Researcher: How does a minibinder hold a surface that combines an exposed strand edge, a hydrophobic patch and an acidic loop? That is the problem posed by this SseB protein N-terminal domain-containing protein.

The target sequence is MNTPAHDNSATPARRALDALADNTEDRTAMDTLASSDVLVPVPDDAGDGDAMDPGVVALPVIERSGAEPVVPVFTSEPAMAELLPYVSRYRVVPLGALASQWPADELALSIDAGSEHPLTLTSEGVRTLLARP

The starting binder is SIRVEMDLPPADARRLRRFREAMWDALQANLPGARVRAVLENRRTGKSYEILRPEARRDGAGRPFVRLIMRELPQ

Structure prediction before any mutation:
């Protein structure tokens, strides 16, 4: 029995990251990313009846010495597990929408940080390259 | 900078703390020395806040809650 070629299992977002690794100015790949959903790790929403106010969302920020603080997002559950094993809760968010409402000038964005071909953008890059009306 | 307060039931404050701790634990293998904090976003207004400190408090009936002291982040 022939299985589909393994390349066909990659999402458009993963293929876009691979293309950007070959050419950082690939606008088609950037547009594909902006049109893609990403996974954002979030707290467990279980609690006594009602969790945190549904109008309030927690965004994780990773800080390392010598690096700009980053919000990590992921193109897939396997990509998330590469950096964050055993972290099981996430929201699915259109990346362009997240970028349009980027939370702070001091925060960078990292996409698939534990993978072979991650992407990291400053807040300016997020707003100019990914934000979609 | 603008200071804002948010009051949480203790269970929600514990959930937020455990989230940060779980992420910190997960990161130690791949990014040793990394620290984790949370930014809270009000989805209705689009404003975001960093937590400066939690304060354990009790209300007028003696029930516990946690007050988050926060700073609004510039956008």
């Amino acid at each position: 029995m022939n299985t589909p070629a393994h390349d066909n299992s990659a999402t458009p977002a993963r293929r876009a990251l691979d293309a950007l690794a070959d050419n950082t100015e690939d606008r088609t790949a950037m547009d594909t990313l902006a049109s893609s959903d990403v996974l954002v790790p979030v707290p467990d929403d279980a609690g006594d009846g009602d969790a945190m106010d549904p109008g309030v969302v927690a965004l994780p920020v990773i800080e390392r010495s010598g690096a700009e603080p980053v919000v990590p997002v992921f193109t897939s559950e396997p990509a998330m597990a590469e950096l964050l094993p055993y972290v099981s809760r996430y929201r699915v968010v259109p990346l362009g929408a997240l970028a349009s409402q980027w939370p702070a000038d001091e925060l960078a964005l990292s996409i698939d940080a534990g993978s072979e071909h991650p992407l990291t953008l400053t807040s300016e890059g997020v707003r100019t390259l990914l934000a979609r009306p | 900078s603008i200071r804002v307060e948010m009051d949480l039931p203790p269970a929600d404050a514990r959930r937020l703390r455990r989230f940060r701790e779980a992420m910190w634990d997960a990161l130690q293998a791949n990014l040793p020395g990394a620290r984790v904090r949370a930014v809270l976003e009000n989805r209705r207004t689009g404003k975001s806040y960093e937590i400066l400190r939690p304060e354990a408090r009790r209300d007028g009936a003696g029930r516990p809650f946690v007050r988050l002291i926060m700073r609004e982040l510039p956008q």

Modeller: At the start, the binder's second strand pairs with the target's backbone between Gly55 and Glu63, while its helix covers the patch and reaches the loop. Every structure and outcome here is a computed prediction of the interface, with no laboratory measurement behind it.

Researcher: In the binder's helix, Arg15 rests against target Ala46. What does R15Y do?

Modeller: It ranks lower than the start. Tyrosine touches target Pro43, Ala46, Asp50 and Met52, but binder Phe19 loses target Pro41 and Val42. The added ring may unsettle its neighbour's packing.

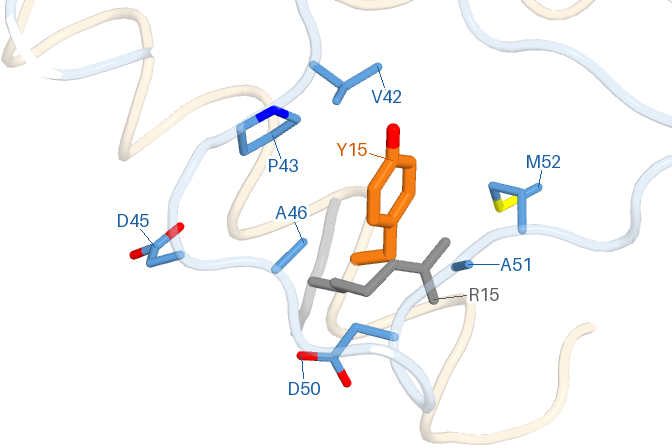
R15Y, with the old side chain gray, the new one orange, and target residues including Pro43, Ala46, Asp50 and Met52 blue. Only one of the repeated predictions is pictured each time, with dashes for its possible hydrogen bonds; only those that persist from model to model count as bonds in the text.

Researcher: What about D12H, R15Q, R43F and R44F together? Binder Asp12 and Arg15 meet the acidic loop, Arg43 bonds to target Gly55 through its backbone, and Arg44 grazes that glycine.

Modeller: The variant is far inferior by the score. It has no reliable predicted placement, so contacts cannot single out a cause.

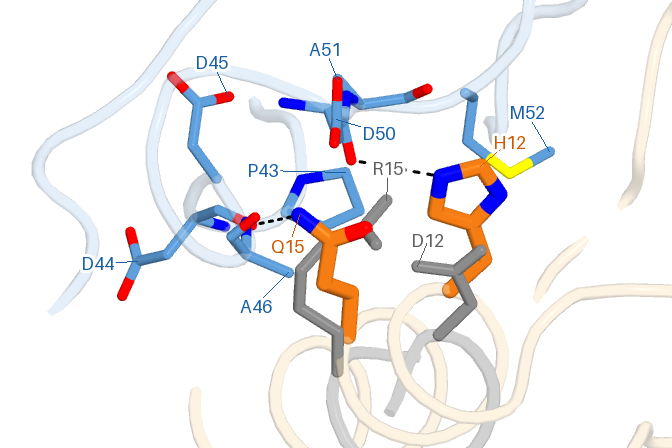
R15Q and D12H beside target Ala46, Asp50, Ala51 and Met52.

Researcher: And L16I, A34I, R37K and E41K? Binder Leu16 and Ala34 hardly reach the target. On the pairing strand, Arg37 contacts target Val61 and Glu63, and Glu41 bonds to target Val57.

Modeller: This ranks far below the start. Lysine keeps the backbone bond and salt bridge but loses arginine's packing against both target residues. That may contribute, though the substitutions are not separated.

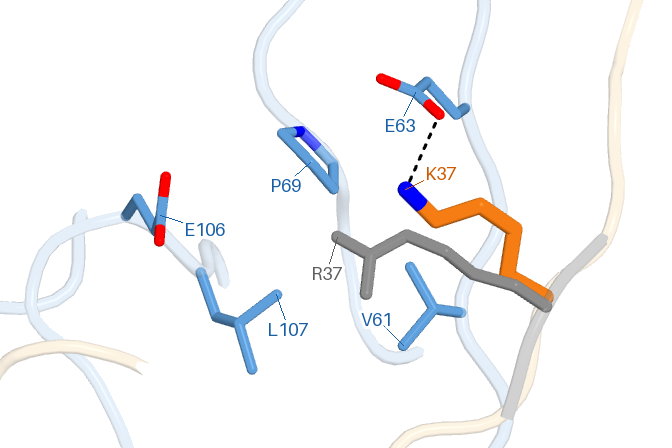
R37K with target Val61, Glu63 and Glu106.

Researcher: Take F19Y, V39N, R44K and R71K. The binder's helical Phe19 sits against target Pro41, Val42, Pro43 and Pro60. Its Val39 touches target Val61, its Arg44 skims target Gly55, and its Arg71 forms a salt bridge with target Glu106.

Modeller: By the score, that set is far inferior. Tyrosine adds a hydrogen bond to target Pro41, asparagine retains valine's contacts, and the salt bridge disappears. Burying polar groups may cost more than the new bond repays.

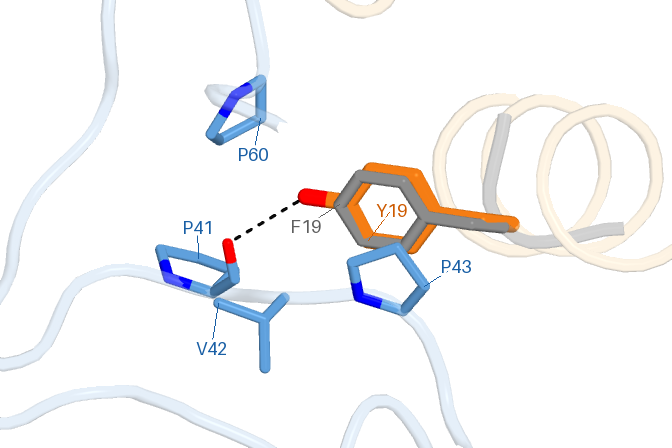
F19Y among target Pro41, Val42, Pro43 and Pro60.

Researcher: At the helix's end, binder Asn30 brushes target Glu82 and Leu83. How does N30L fare?

Modeller: Far lower than the start, and without a dependable docked arrangement. A polar residue may suit this helix end, but such faint contacts do not explain the drop.

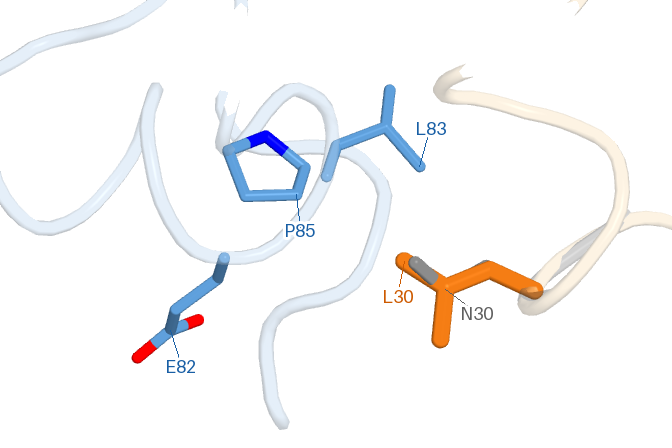
N30L near target Glu82, Leu83 and Pro85.

Researcher: One turn back, binder Ala26 lies against target Leu84. What happens with A26S?

Modeller: It ranks far higher and becomes the running best. Serine touches target Leu84 and Pro85 and hydrogen-bonds to the backbone of target Tyr86, a residue that binder Ala22 now also contacts. The hydroxyl probably anchors the helix while adding little bulk.

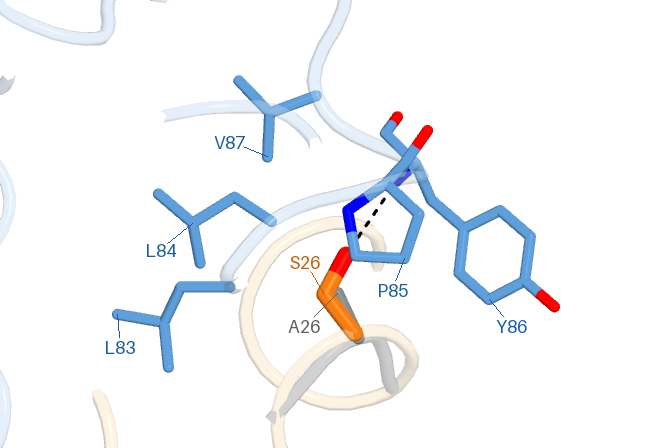
A26S beside target Leu84, Pro85 and Tyr86.

Researcher: With that carried forward, what about S48A? Binder Ser48, on the third strand, touches target Pro103.

Modeller: The ranking is essentially unchanged, so it is not kept. Alanine touches the same proline, suggesting the hydroxyl is dispensable.

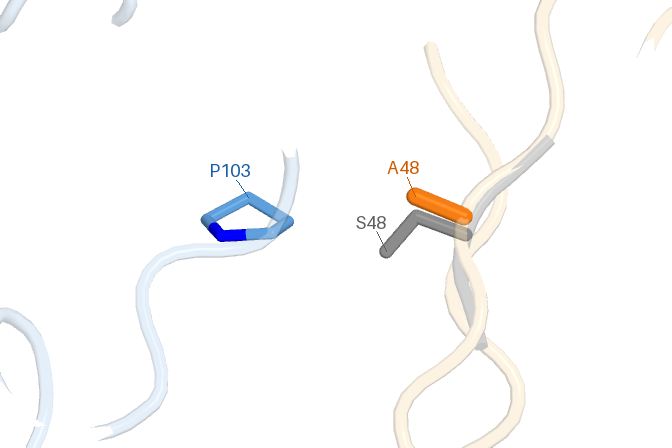
S48A against target Pro103.

Researcher: Suppose S48A comes with L8V, D12A and E41Q. Binder Leu8, on the first strand, has no steady contact, Asp12 touches target Met52, and Glu41 pairs with target Val57.

Modeller: The combination is superior by the score, and all four join the running best. Binder Val8 picks up target Met52 as Ala12 recedes. Binder Gln41 keeps its pairing, bonds to target Gln101's backbone and touches target Pro103. Shedding two negative charges near an acidic target may also help, but no substitution earns individual credit.

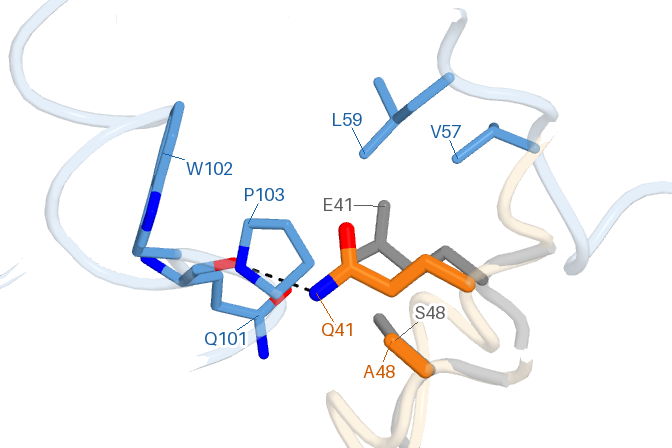
E41Q and S48A with target Val57, Gln101 and Pro103.

Researcher: What of F19Y, R43W, G46I and Q75L? Binder Phe19 occupies the hydrophobic patch, Arg43 meets target Gly55 and Val57, Gly46 grazes target Gln101, and Gln75 bonds to target Pro103.

Modeller: They rank far lower than the running best. Tryptophan and isoleucine touch target Gln101, while leucine loses glutamine's bond. Tyrosine again bonds to target Pro41 within an inferior variant, making it suspect, though never tested alone.

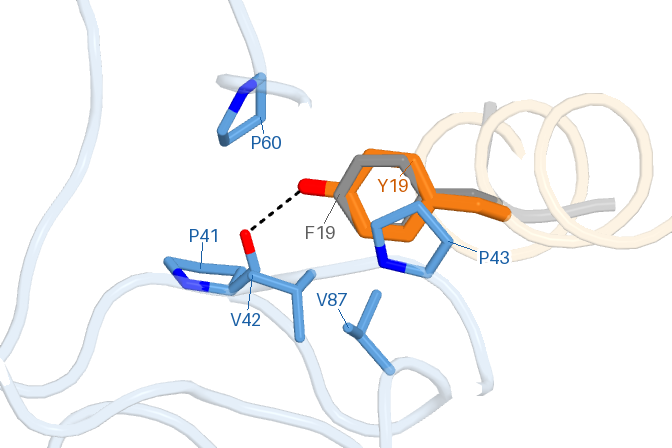
F19Y surrounded by target Pro41, Val42, Pro43, Pro60 and Val87.

Researcher: And R43Q alone, in the binder loop touching target Gly55 and Val57?

Modeller: It comes out about level and is set aside. Glutamine preserves those contacts and adds a backbone hydrogen bond to target Gln101, so arginine's charge seems unnecessary.

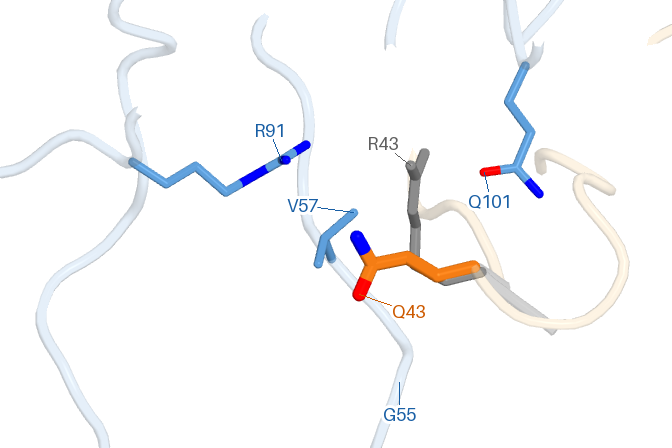
R43Q near target Gly55, Val57, Arg91 and Gln101.

Researcher: Consider M23I, S26A, L73R and P74Y. Binder Met23 spans target Pro60, Ile62, Leu84 and Val87, and Ser26 bonds to target Tyr86. In the binder's tail, Leu73 and Pro74 meet target Ala104 and Asp105.

Modeller: The result is far inferior by the score. Isoleucine reaches only target Pro60 and Leu84, alanine loses serine's bond, and the tail changes partners. The earlier A26S trial suggests that reversing it explains part of the fall.

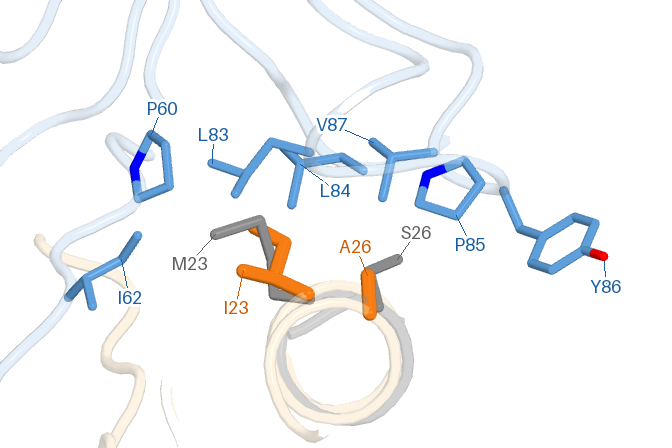
M23I and S26A with target Pro60, Ile62, Leu84, Tyr86 and Val87.

Researcher: Binder Ala12 only skims target Asp50 and Met52. Does A12N matter?

Modeller: It ranks about the same, and alanine stays. Asparagine touches target Met52, but binder Val8 and Pro9 lose their loop contacts, perhaps an even trade.

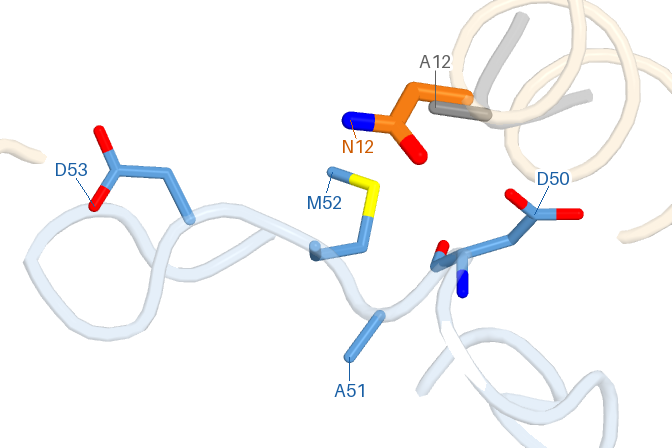
A12N beside target Asp50, Ala51 and Met52.

Researcher: How about A22Y, N42T, G46Y and A48Q? The binder's helical Ala22 touches target Tyr86. On its strands, Asn42 grazes target Gly55 and Val56, Gly46 grazes target Gln101, and Ala48 meets target Pro103.

Modeller: That trial ranks far lower. Binder Tyr22 lies against target Pro41, Val42 and Pro43 instead, and binder Pro9 loses its loop contacts. The ring may crowd the helix, although the other substitutions could share responsibility.

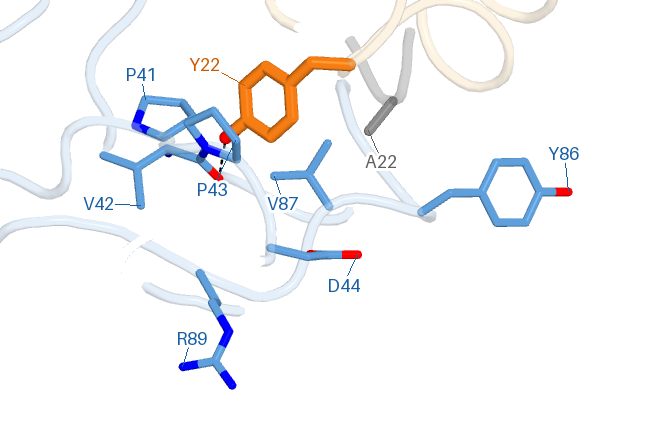
A22Y with target Pro41, Val42, Pro43 and Tyr86.

Researcher: What follows from M23G, where binder Met23 contacts target Pro60, Ile62, Leu84 and Val87?

Modeller: A far lower rank. The binder shifts, and its Gly23 makes a backbone bond to target Asp44. Glycine probably both empties the hydrophobic patch and loosens the helix.

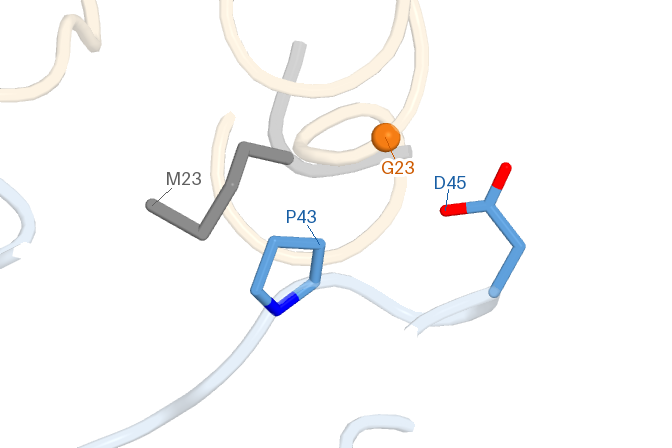
M23G, with the old binder laid onto the new pose, near target Pro43 and Asp45.

Researcher: And S26I? Binder Ser26 touches target Leu84 and Pro85 and bonds to target Tyr86.

Modeller: Isoleucine is inferior by the score. It keeps the packing but cannot make the hydrogen bond, supporting the inference that the hydroxyl matters more than added hydrophobic surface.

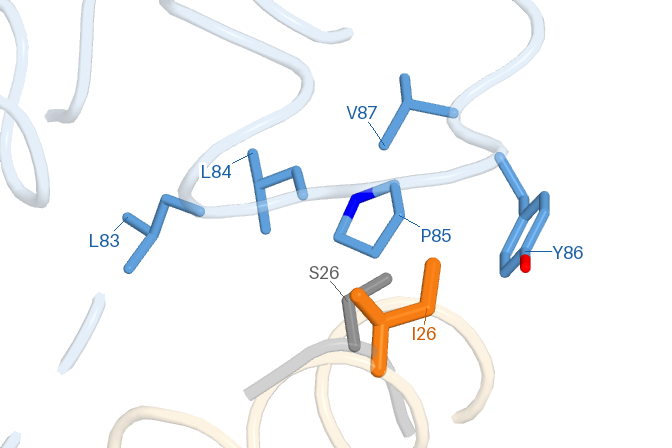
S26I next to target Leu84, Pro85 and Tyr86.

Researcher: On the third strand, binder Glu50 sits near the like charge of target Glu106. What does E50L do?

Modeller: The rank hardly moves, so glutamate remains. Leucine makes no steady contact, and binder Arg37 loses its salt bridge to target Glu106, possibly offsetting the relief from repulsion.

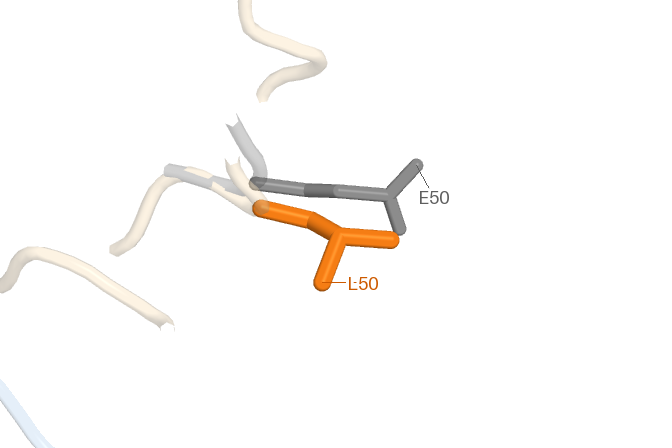
E50L, with no target residue close enough to draw.

Researcher: Binder Arg15 now touches target Asp44 and Ala46 and bonds to target Asp50's backbone. What about R15Q alone?

Modeller: It roughly ties with the running best and is not adopted. Glutamine bonds to target Asp44's backbone and touches target Asp45 and Ala46. A flexible polar side chain appears sufficient, even without charge.

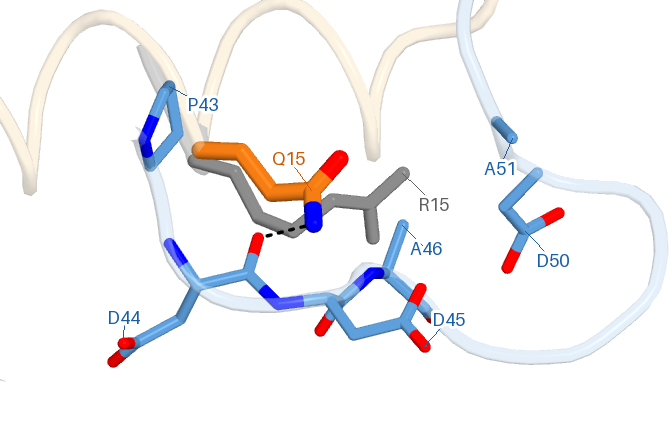
R15Q alongside target Asp44, Asp45, Ala46 and Asp50.

Researcher: Which design is best overall?

Modeller: The one carrying L8V, D12A, A26S, E41Q and S48A. It ranks far higher than the start and has a confidently predicted interface.

Its sequence is SIRVEMDVPPAAARRLRRFREAMWDSLQANLPGARVRAVLQNRRTGKAYEILRPEARRDGAGRPFVRLIMRELPQ

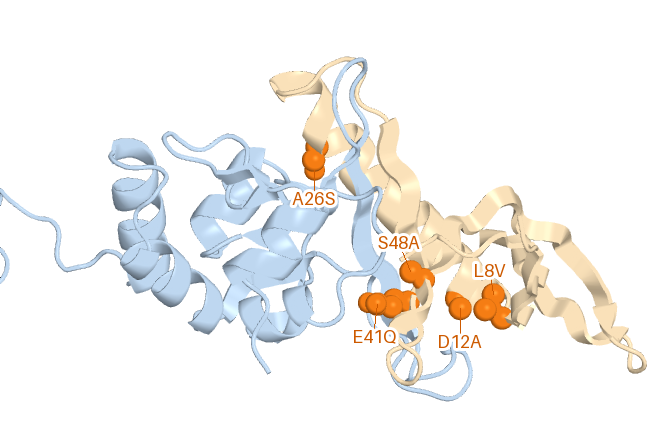
The final complex, with the target pale blue, the binder pale orange and side chains that differ from the start as orange spheres.

Researcher: So what does this target want from a binder?

Modeller: The predictions favor a strand paired along target Gly55 to Glu63, beside a helix that sets binder Phe19, Met23 and Leu27 into the hydrophobic patch. At its rim they favor small polar side chains: binder Ser26 bonding to target Tyr86's backbone, and binder Asn30 to target Glu82's. Binder Val8, Ala12, Gln41 and Ala48 are favored as a group, while positions 15 and 43 accept arginine or glutamine.

In the binder, they disfavor glycine at 23, alanine or isoleucine at 26, leucine at 30 and tyrosine at 15. Tyrosine at 19 or 22 also looks risky, though that evidence comes only from combined substitutions.